# Reading an antibody interface on a bacterial esterase

The target is a lysophospholipase L1-like esterase from Pseudomonadota, and the sequence shown may be only one domain of it. The site of interest is a surface built from helices, a short stretch of strand and nearby loops.

Target sequence: MLLLMLGTNDLKARFSVTPADIASALQVLLDEIRRCNAGPNGGQPELIVMAPAPIEEVGSLGEIFVGGAAKSRELAARYRQVAEAQGATFVDAGAIIRVSPVDGVHFEADQHRRLGEHLVGVVRGVAGD

The binder is an antibody Fv with a heavy and a light variable domain, each numbered sequentially rather than by an antibody scheme.

Starting design: VH: QVQLQQSGPELVRPGASVKMSCKASGYTFTFFNLHWVKQRPGQALEWIGMIRPNNDDTTLNQKFRGKATLNVDKSSNTAYMQLSSLTSEDSAVYYCARIGPDYAYWGQGTTLTVSS VL: DIQMTQSPASLSASVGETVTITCRASENNNLFITWYQQKQGKSPQLLVYNDDILAEGVPSRFSGSGSGTQFSLKINSLQPEDFGGYFCQHLLRRRATFGGGTKLEVK

In silico complex, binder last:
Amino acid sequence: MLLLMLGTNDLKARFSVTPADIASALQVLLDEIRRCNAGPNGGQPELIVMAPAPIEEVGSLGEIFVGGAAKSRELAARYRQVAEAQGATFVDAGAIIRVSPVDGVHFEADQHRRLGEHLVGVVRGVAGD
Amino acid sequence: QVQLQQSGPELVRPGASVKMSCKASGYTFTFFNLHWVKQRPGQALEWIGMIRPNNDDTTLNQKFRGKATLNVDKSSNTAYMQLSSLTSEDSAVYYCARIGPDYAYWGQGTTLTVSS
Amino acid sequence: DIQMTQSPASLSASVGETVTITCRASENNNLFITWYQQKQGKSPQLLVYNDDILAEGVPSRFSGSGSGTQFSLKINSLQPEDFGGYFCQHLLRRRATFGGGTKLEVK
């Protein structure tokens, strides 16, 4: 089983990537995972793809992520499409948790717990014995 | 669009075997588990089992062990279920379904009638 | 093995009424519940997943709720097209378990 939550760092202004570019990079990564046959008995692993929560351009990281908040709000819809194409279970972190108001990027402890509790249910549904 | 097209109705005698099919389209067949479900007229749904097309890994409801056999043909994107030693209790509609935490797609069902 | 007990087995109601159907799991496994509608002679149709998320195209008069071992499907202001069968399902370790079903009939 592989759980992937990626893409928040791609929102940094210096990378100048679109939400479509970020989703395409995820697609390429999942294509590689499917080609590796790394699952049980040489088969395909269960994949859980999580869209990162939308960010806010605040605090000490606000200048690093200028323009990233708007891009981050598009990721969930695009990641859902990639997940469907790749047979991955989709989780929208933005529907479950919010980023810290302090830096706009990281989660506070209570949000980590909320996400973890949600993921227990997802994993129990798709994991084998 | 995801579609699961099941084979046509079957009329068989007690003691025989039957093999029914479920052809998948609109998605990558090897990426999703396929489930089989029994429903007798006016009755609840009863889970038979699941197969993972990528590696043929199978899980059966204990009640159907020795009764149902699940297979796939990856080249034709088709799942198969064979039912053996048929009795009148096996008369039902049988569904294939792609079931997950956030989706469910069902075939149209195959009606099996076991009659002497 | 987790059993799903669905109630009521049969329910009569009039257009415009609000009804509630319940499912109880035999154990608390932090599971998600799926709800289906099944019209006579048709395959099941997804209504609700992850306890309370409406599937695409499902009217907002449907709602799911619950946690732990108790889950509910509520239908506000019944419409003529809402009469039929309803059942819950959970998925645990790739195994699907179905509730016994509820027939919702016009009074």

Every structure and every verdict on binding here comes from prediction, not measurement. Each trial makes one substitution in the best design so far and is judged against it. The starting design has no reliably predicted position on the target.

## Heavy CDR1, the light framework and light CDR3

Q: What does heavy F31W, in CDR1, do to the starting design?

A: Computed binding goes down. Tryptophan keeps the position aromatic while adding bulk and a ring NH. Neither version settles convincingly on the target, so no particular contact can be blamed. Heavy F31 stays.

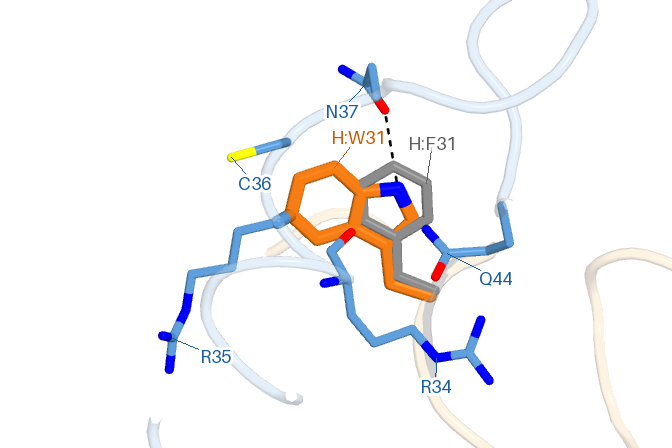
Heavy F31W near target R34, R35, C36, N37 and Q44, with the old binder laid onto the new pose, the old side chain in gray, the new one in orange and target residues in blue. Each close-up shows one of several predicted models, with close polar atoms joined by dashes; a bond that most other predictions lack is treated as absent in the text.

Q: How does the framework substitution light Y49S fare?

A: It lowers computed binding. Serine keeps a hydroxyl but gives up the ring that holds it far from the backbone. The placement is uncertain both before and after, so the cause remains open, and the tyrosine is kept.

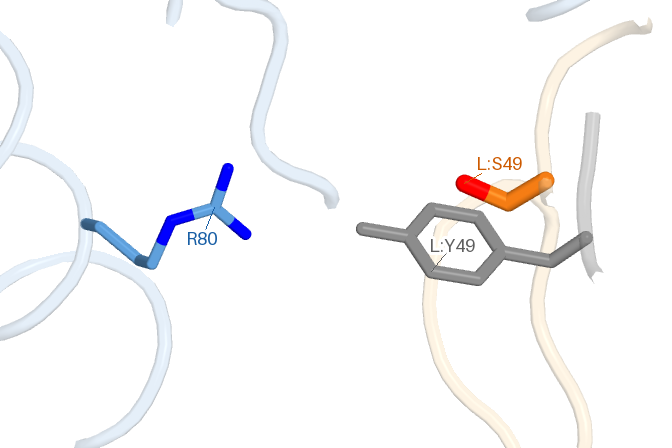
Light Y49S beside target R80.

Q: What follows from light R95H, in CDR3?

A: Predicted binding falls. A long, positively charged side chain becomes a shorter, mostly neutral ring. There is no dependable model of the complex to show whether charge or reach matters, and light R95 remains.

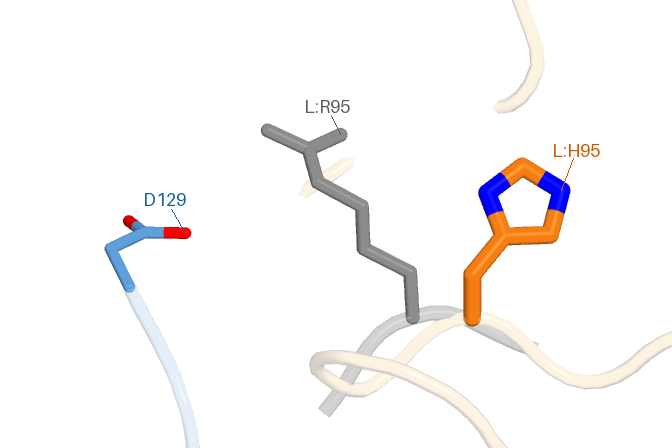
Light R95H with target D129.

Q: What happens with heavy F31Y?

A: The computed binding is weaker. Tyrosine adds only a hydroxyl to the phenylalanine ring, but the binding arrangement is too uncertain to say what that group meets. The substitution is set aside.

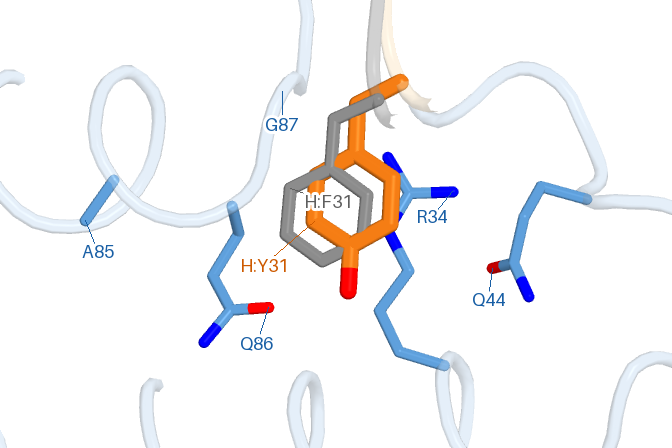
Heavy F31Y among target R34, Q44, A85, Q86 and G87.

Q: What is the effect of light R93S, in CDR3?

A: Computed binding drops. Serine removes the positive charge and most of the side chain's length. Neither design has a trustworthy placement that could explain the result, and light R93 is retained.

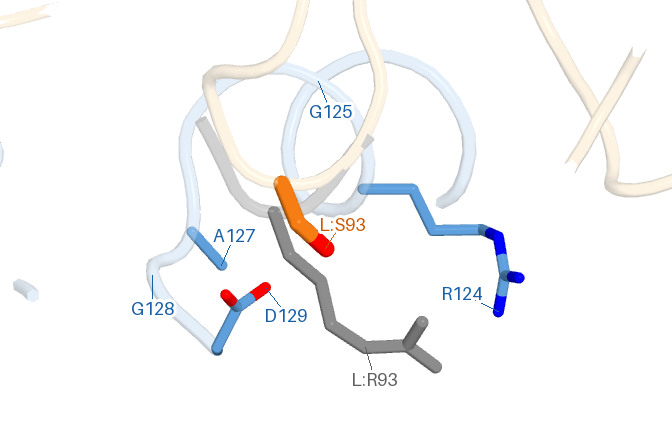
Light R93S near target R124, G125, A127, G128 and D129.

Q: And next door, what does light L92V do?

A: This substitution takes predicted binding down. Valine is hydrophobic like leucine, but shorter and branched closer to the backbone. The contacts are again too uncertain to interpret, so the starting sequence remains the best design so far.

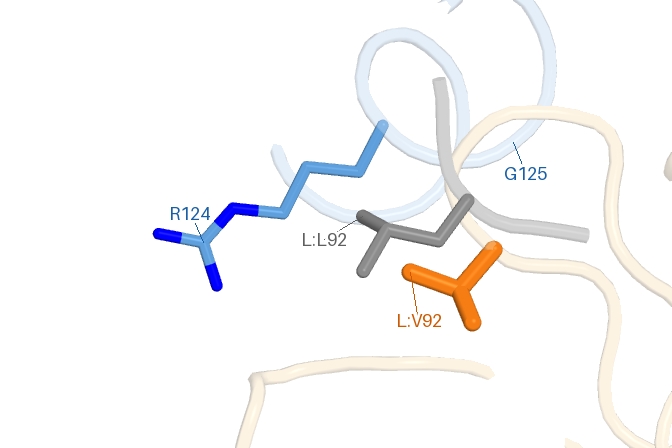
Light L92V beside target R124 and G125.

## Light CDR2 and heavy CDR3

Q: How does the design respond to light D52F, in CDR2?

A: Computed binding goes up. With aspartate there was no reliable placement; now the model has one, in which phenylalanine grazes target A95 and R114.

A ring can lie against an alanine methyl group or the hydrocarbon part of arginine, and it avoids the cost of drawing a charged group out of water. Still, such faint contact does not fully explain the gain, and removing the aspartate may matter as much as adding the ring. Light D52F is carried forward.

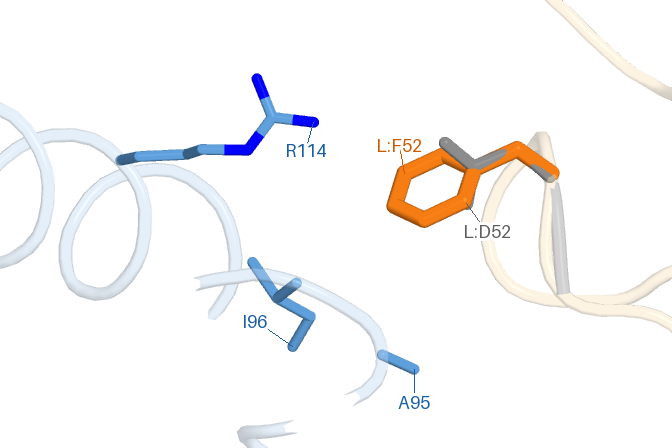
Light D52F near target A95, I96 and R114, with the old binder laid onto the new pose.

Q: What comes of heavy P101L, in CDR3?

A: Predicted binding rises. Proline rests against target T89 and V126. Leucine keeps those neighbors and also reaches V122 and G125, covering more of a largely nonpolar patch where a strand meets a helix.

Elsewhere, heavy D102 gains a hydrogen bond to the backbone of target F90 and light N29 gains one to target R124, while light L91 loses its contact with target G125. Leucine's reach probably helps, and releasing proline's constraint on the backbone may also let the loop adjust. Heavy P101L joins the best design so far.

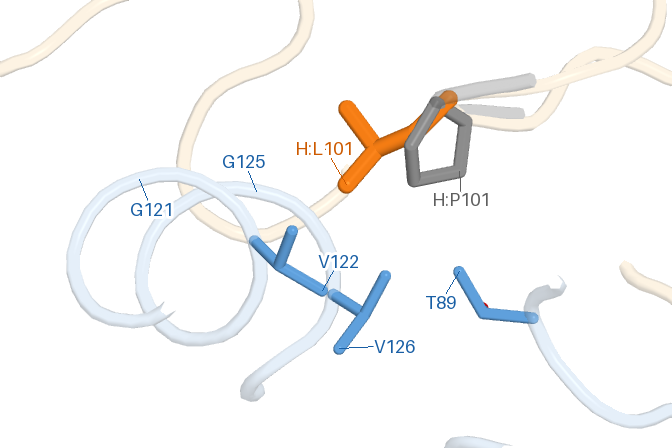
Heavy P101L among target T89, G121, V122, G125 and V126.

## The CDR1 loops and heavy CDR3

Q: With light D52F/heavy P101L in place, what does heavy F31Y do?

A: Computed binding stays about level. Phenylalanine lies against target R34, A85, Q86 and G87. Tyrosine keeps all of these except A85, and its hydroxyl finds no steady hydrogen bond to the target, so it seems to offer little that the ring does not already supply.

The same substitution lowered predicted binding in the starting design, a reminder that an outcome depends on the rest of the sequence. Heavy F31 is kept.

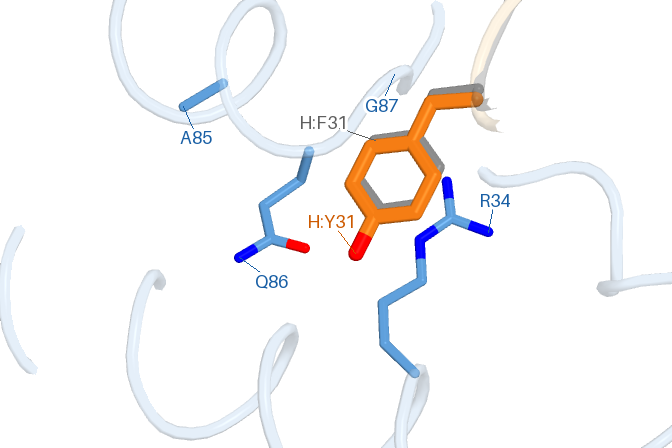
Heavy F31Y against target R34, A85, Q86 and G87.

Q: What does light F32L, in CDR1, bring?

A: Computed binding goes up by a large margin. Phenylalanine and leucine touch the same target residues, H118, G121 and V122, on one face of a helix. The new contact is nearby, where light N30 forms a hydrogen bond to target R124.

Glycine has no side chain, so a binder can come very close to the helix at target G121. The smaller, more flexible leucine may fit there more snugly and let its loop settle toward R124. That is an inference, since the contacts alone do not account for the size of the gain. Light F32L is adopted.

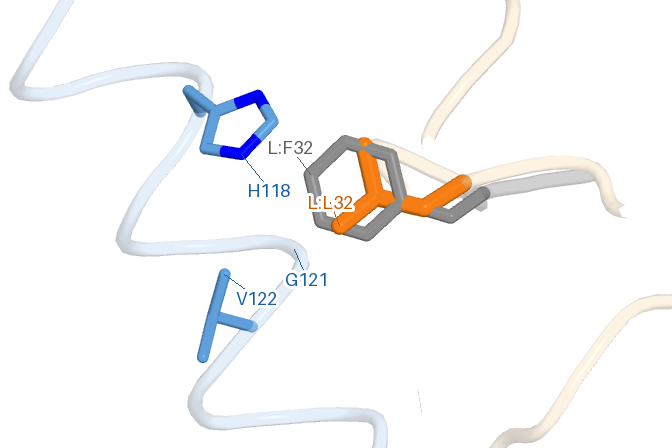
Light F32L against target H118, G121 and V122.

Q: How does heavy L101I compare?

A: Predicted binding is essentially unchanged. Leucine touches target T89, V122, G125 and V126, whereas isoleucine keeps only V122. Meanwhile, light L91 regains its contact with target G125.

The two side chains are the same size and differ in where they branch. Light L91 may make up for some of the lost packing, or hydrophobic bulk near target V122 may matter more than exact shape. Heavy L101 remains.

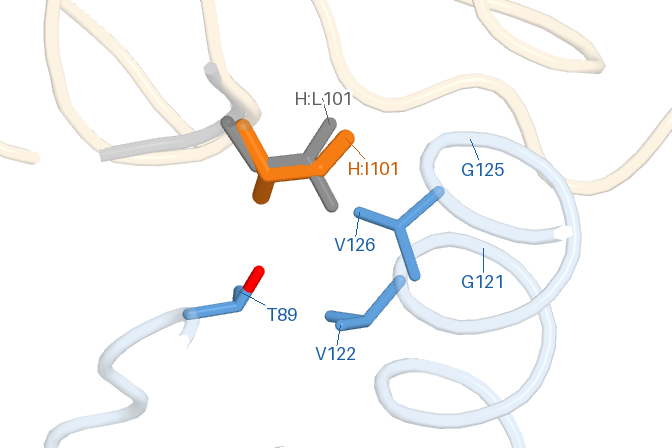
Heavy L101I among target T89, G121, V122, G125 and V126.

Q: What results from light N30W, in CDR1?

A: There is little change in computed binding. Asparagine touches target V120 and hydrogen-bonds to R124. Tryptophan keeps V120 and extends to E117, but gives up that hydrogen bond, and the backbone of light N29 also loses its bond to target R124.

This looks like an even trade of polar contacts for broader packing. Light N30 stays in the design.

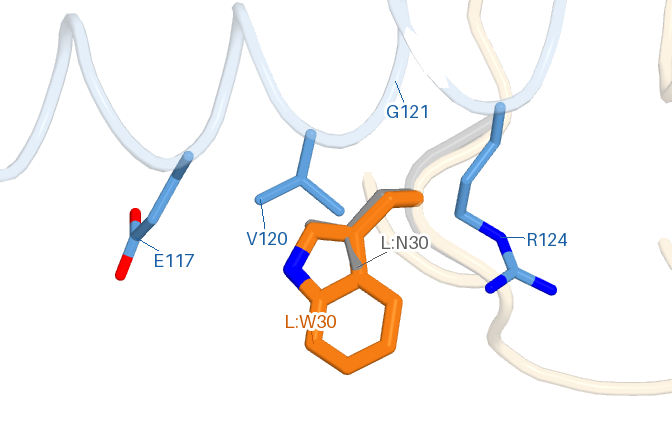
Light N30W near target E117, V120, G121 and R124.

## Around target R80 and E84

Q: What happens with light Y49N, in the framework?

A: Computed binding goes down. Tyrosine hydrogen-bonds to target R80, while the shorter asparagine only brushes it. Other contacts shift too: heavy Y105 gains packing and a hydrogen bond with target E84, and light D51 bonds to target H118. Packing is lost between heavy F31 and target A85, heavy L101 and target G125, and light N50 and target H118.

Serine also lowered predicted binding here, though without a reliable structure. Both results suggest that a polar group alone is not enough and that tyrosine's reach or ring is useful. Light Y49 is retained.

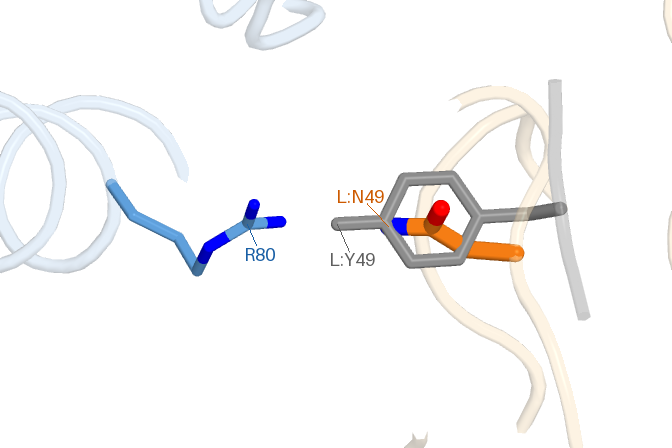
Light Y49N beside target R80.

Q: How does heavy R98Q, in CDR3, turn out?

A: The predicted binding weakens. Arginine forms a salt bridge with target E84, but glutamine, shorter and uncharged, makes no lasting contact with the target. Heavy F32 also loses its packing on target E84, and heavy F31 leaves target A85 and G87.

Heavy F31, R52 and N54 pick up contacts with target Q44 instead, which evidently do not compensate. The salt bridge may both attract the target and hold the neighboring aromatic residues in place. Heavy R98 is kept.

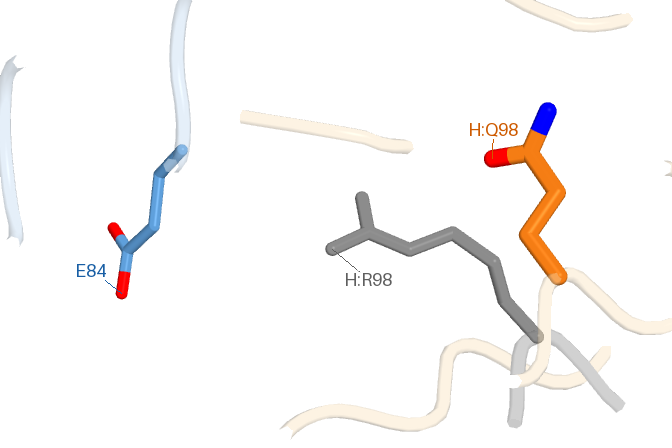
Heavy R98Q with target E84.

## The interface as a whole

The best design overall carries light F32L/D52F and heavy P101L. Its computed binding is far above that of the start, and its interface is predicted with confidence.

Final design: VH: QVQLQQSGPELVRPGASVKMSCKASGYTFTFFNLHWVKQRPGQALEWIGMIRPNNDDTTLNQKFRGKATLNVDKSSNTAYMQLSSLTSEDSAVYYCARIGLDYAYWGQGTTLTVSS VL: DIQMTQSPASLSASVGETVTITCRASENNNLLITWYQQKQGKSPQLLVYNDFILAEGVPSRFSGSGSGTQFSLKINSLQPEDFGGYFCQHLLRRRATFGGGTKLEVK

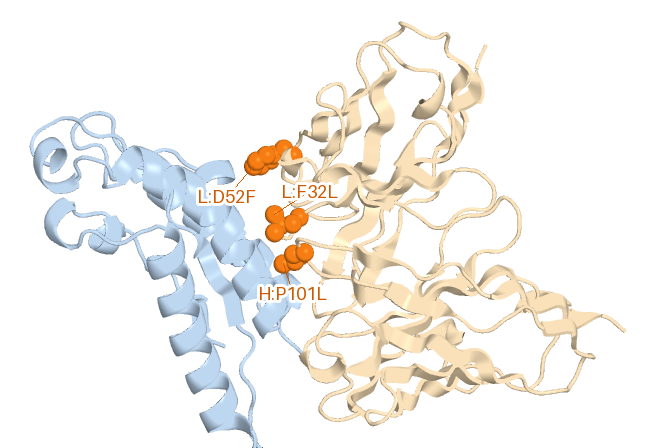
The whole final complex, with the target in pale blue, the binder in pale orange and the side chains that differ from the start as orange spheres.

The predictions favor aliphatic side chains against the target helix that runs through H118, G121, V122 and G125. Leucine at light 32 does much better than phenylalanine. At heavy 101, which also reaches target T89 and V126, leucine is preferred to proline, and isoleucine serves about as well. Near target A95, phenylalanine at light 52 is favored over aspartate.

Around this packing, the models favor long side chains that can reach the target's charges: arginine at heavy 98 for target E84, and tyrosine at light 49 for target R80. There is some latitude at light 30, where asparagine and tryptophan are comparable, and at heavy 31, where phenylalanine suffices and tyrosine at best matches it.

The final model also has salt bridges from heavy D102 to target R80, from heavy R52 and light R94 to target E46, and from light R93 to target D129. Light L92 packs against target R124, while the backbones of light R93 and R94 hydrogen-bond to that helix end. The trials do not establish what each of these contacts contributes.

The predictions argue against a short polar residue at light 49 or the loss of the charge at heavy 98. More tentatively, because those trials lacked a reliable structure, they also discourage tryptophan at heavy 31 and shorter side chains at light 92, 93 and 95. Overall, they favor well-fitted hydrophobic packing on the helix, bordered by polar and charged groups long enough to meet their partners.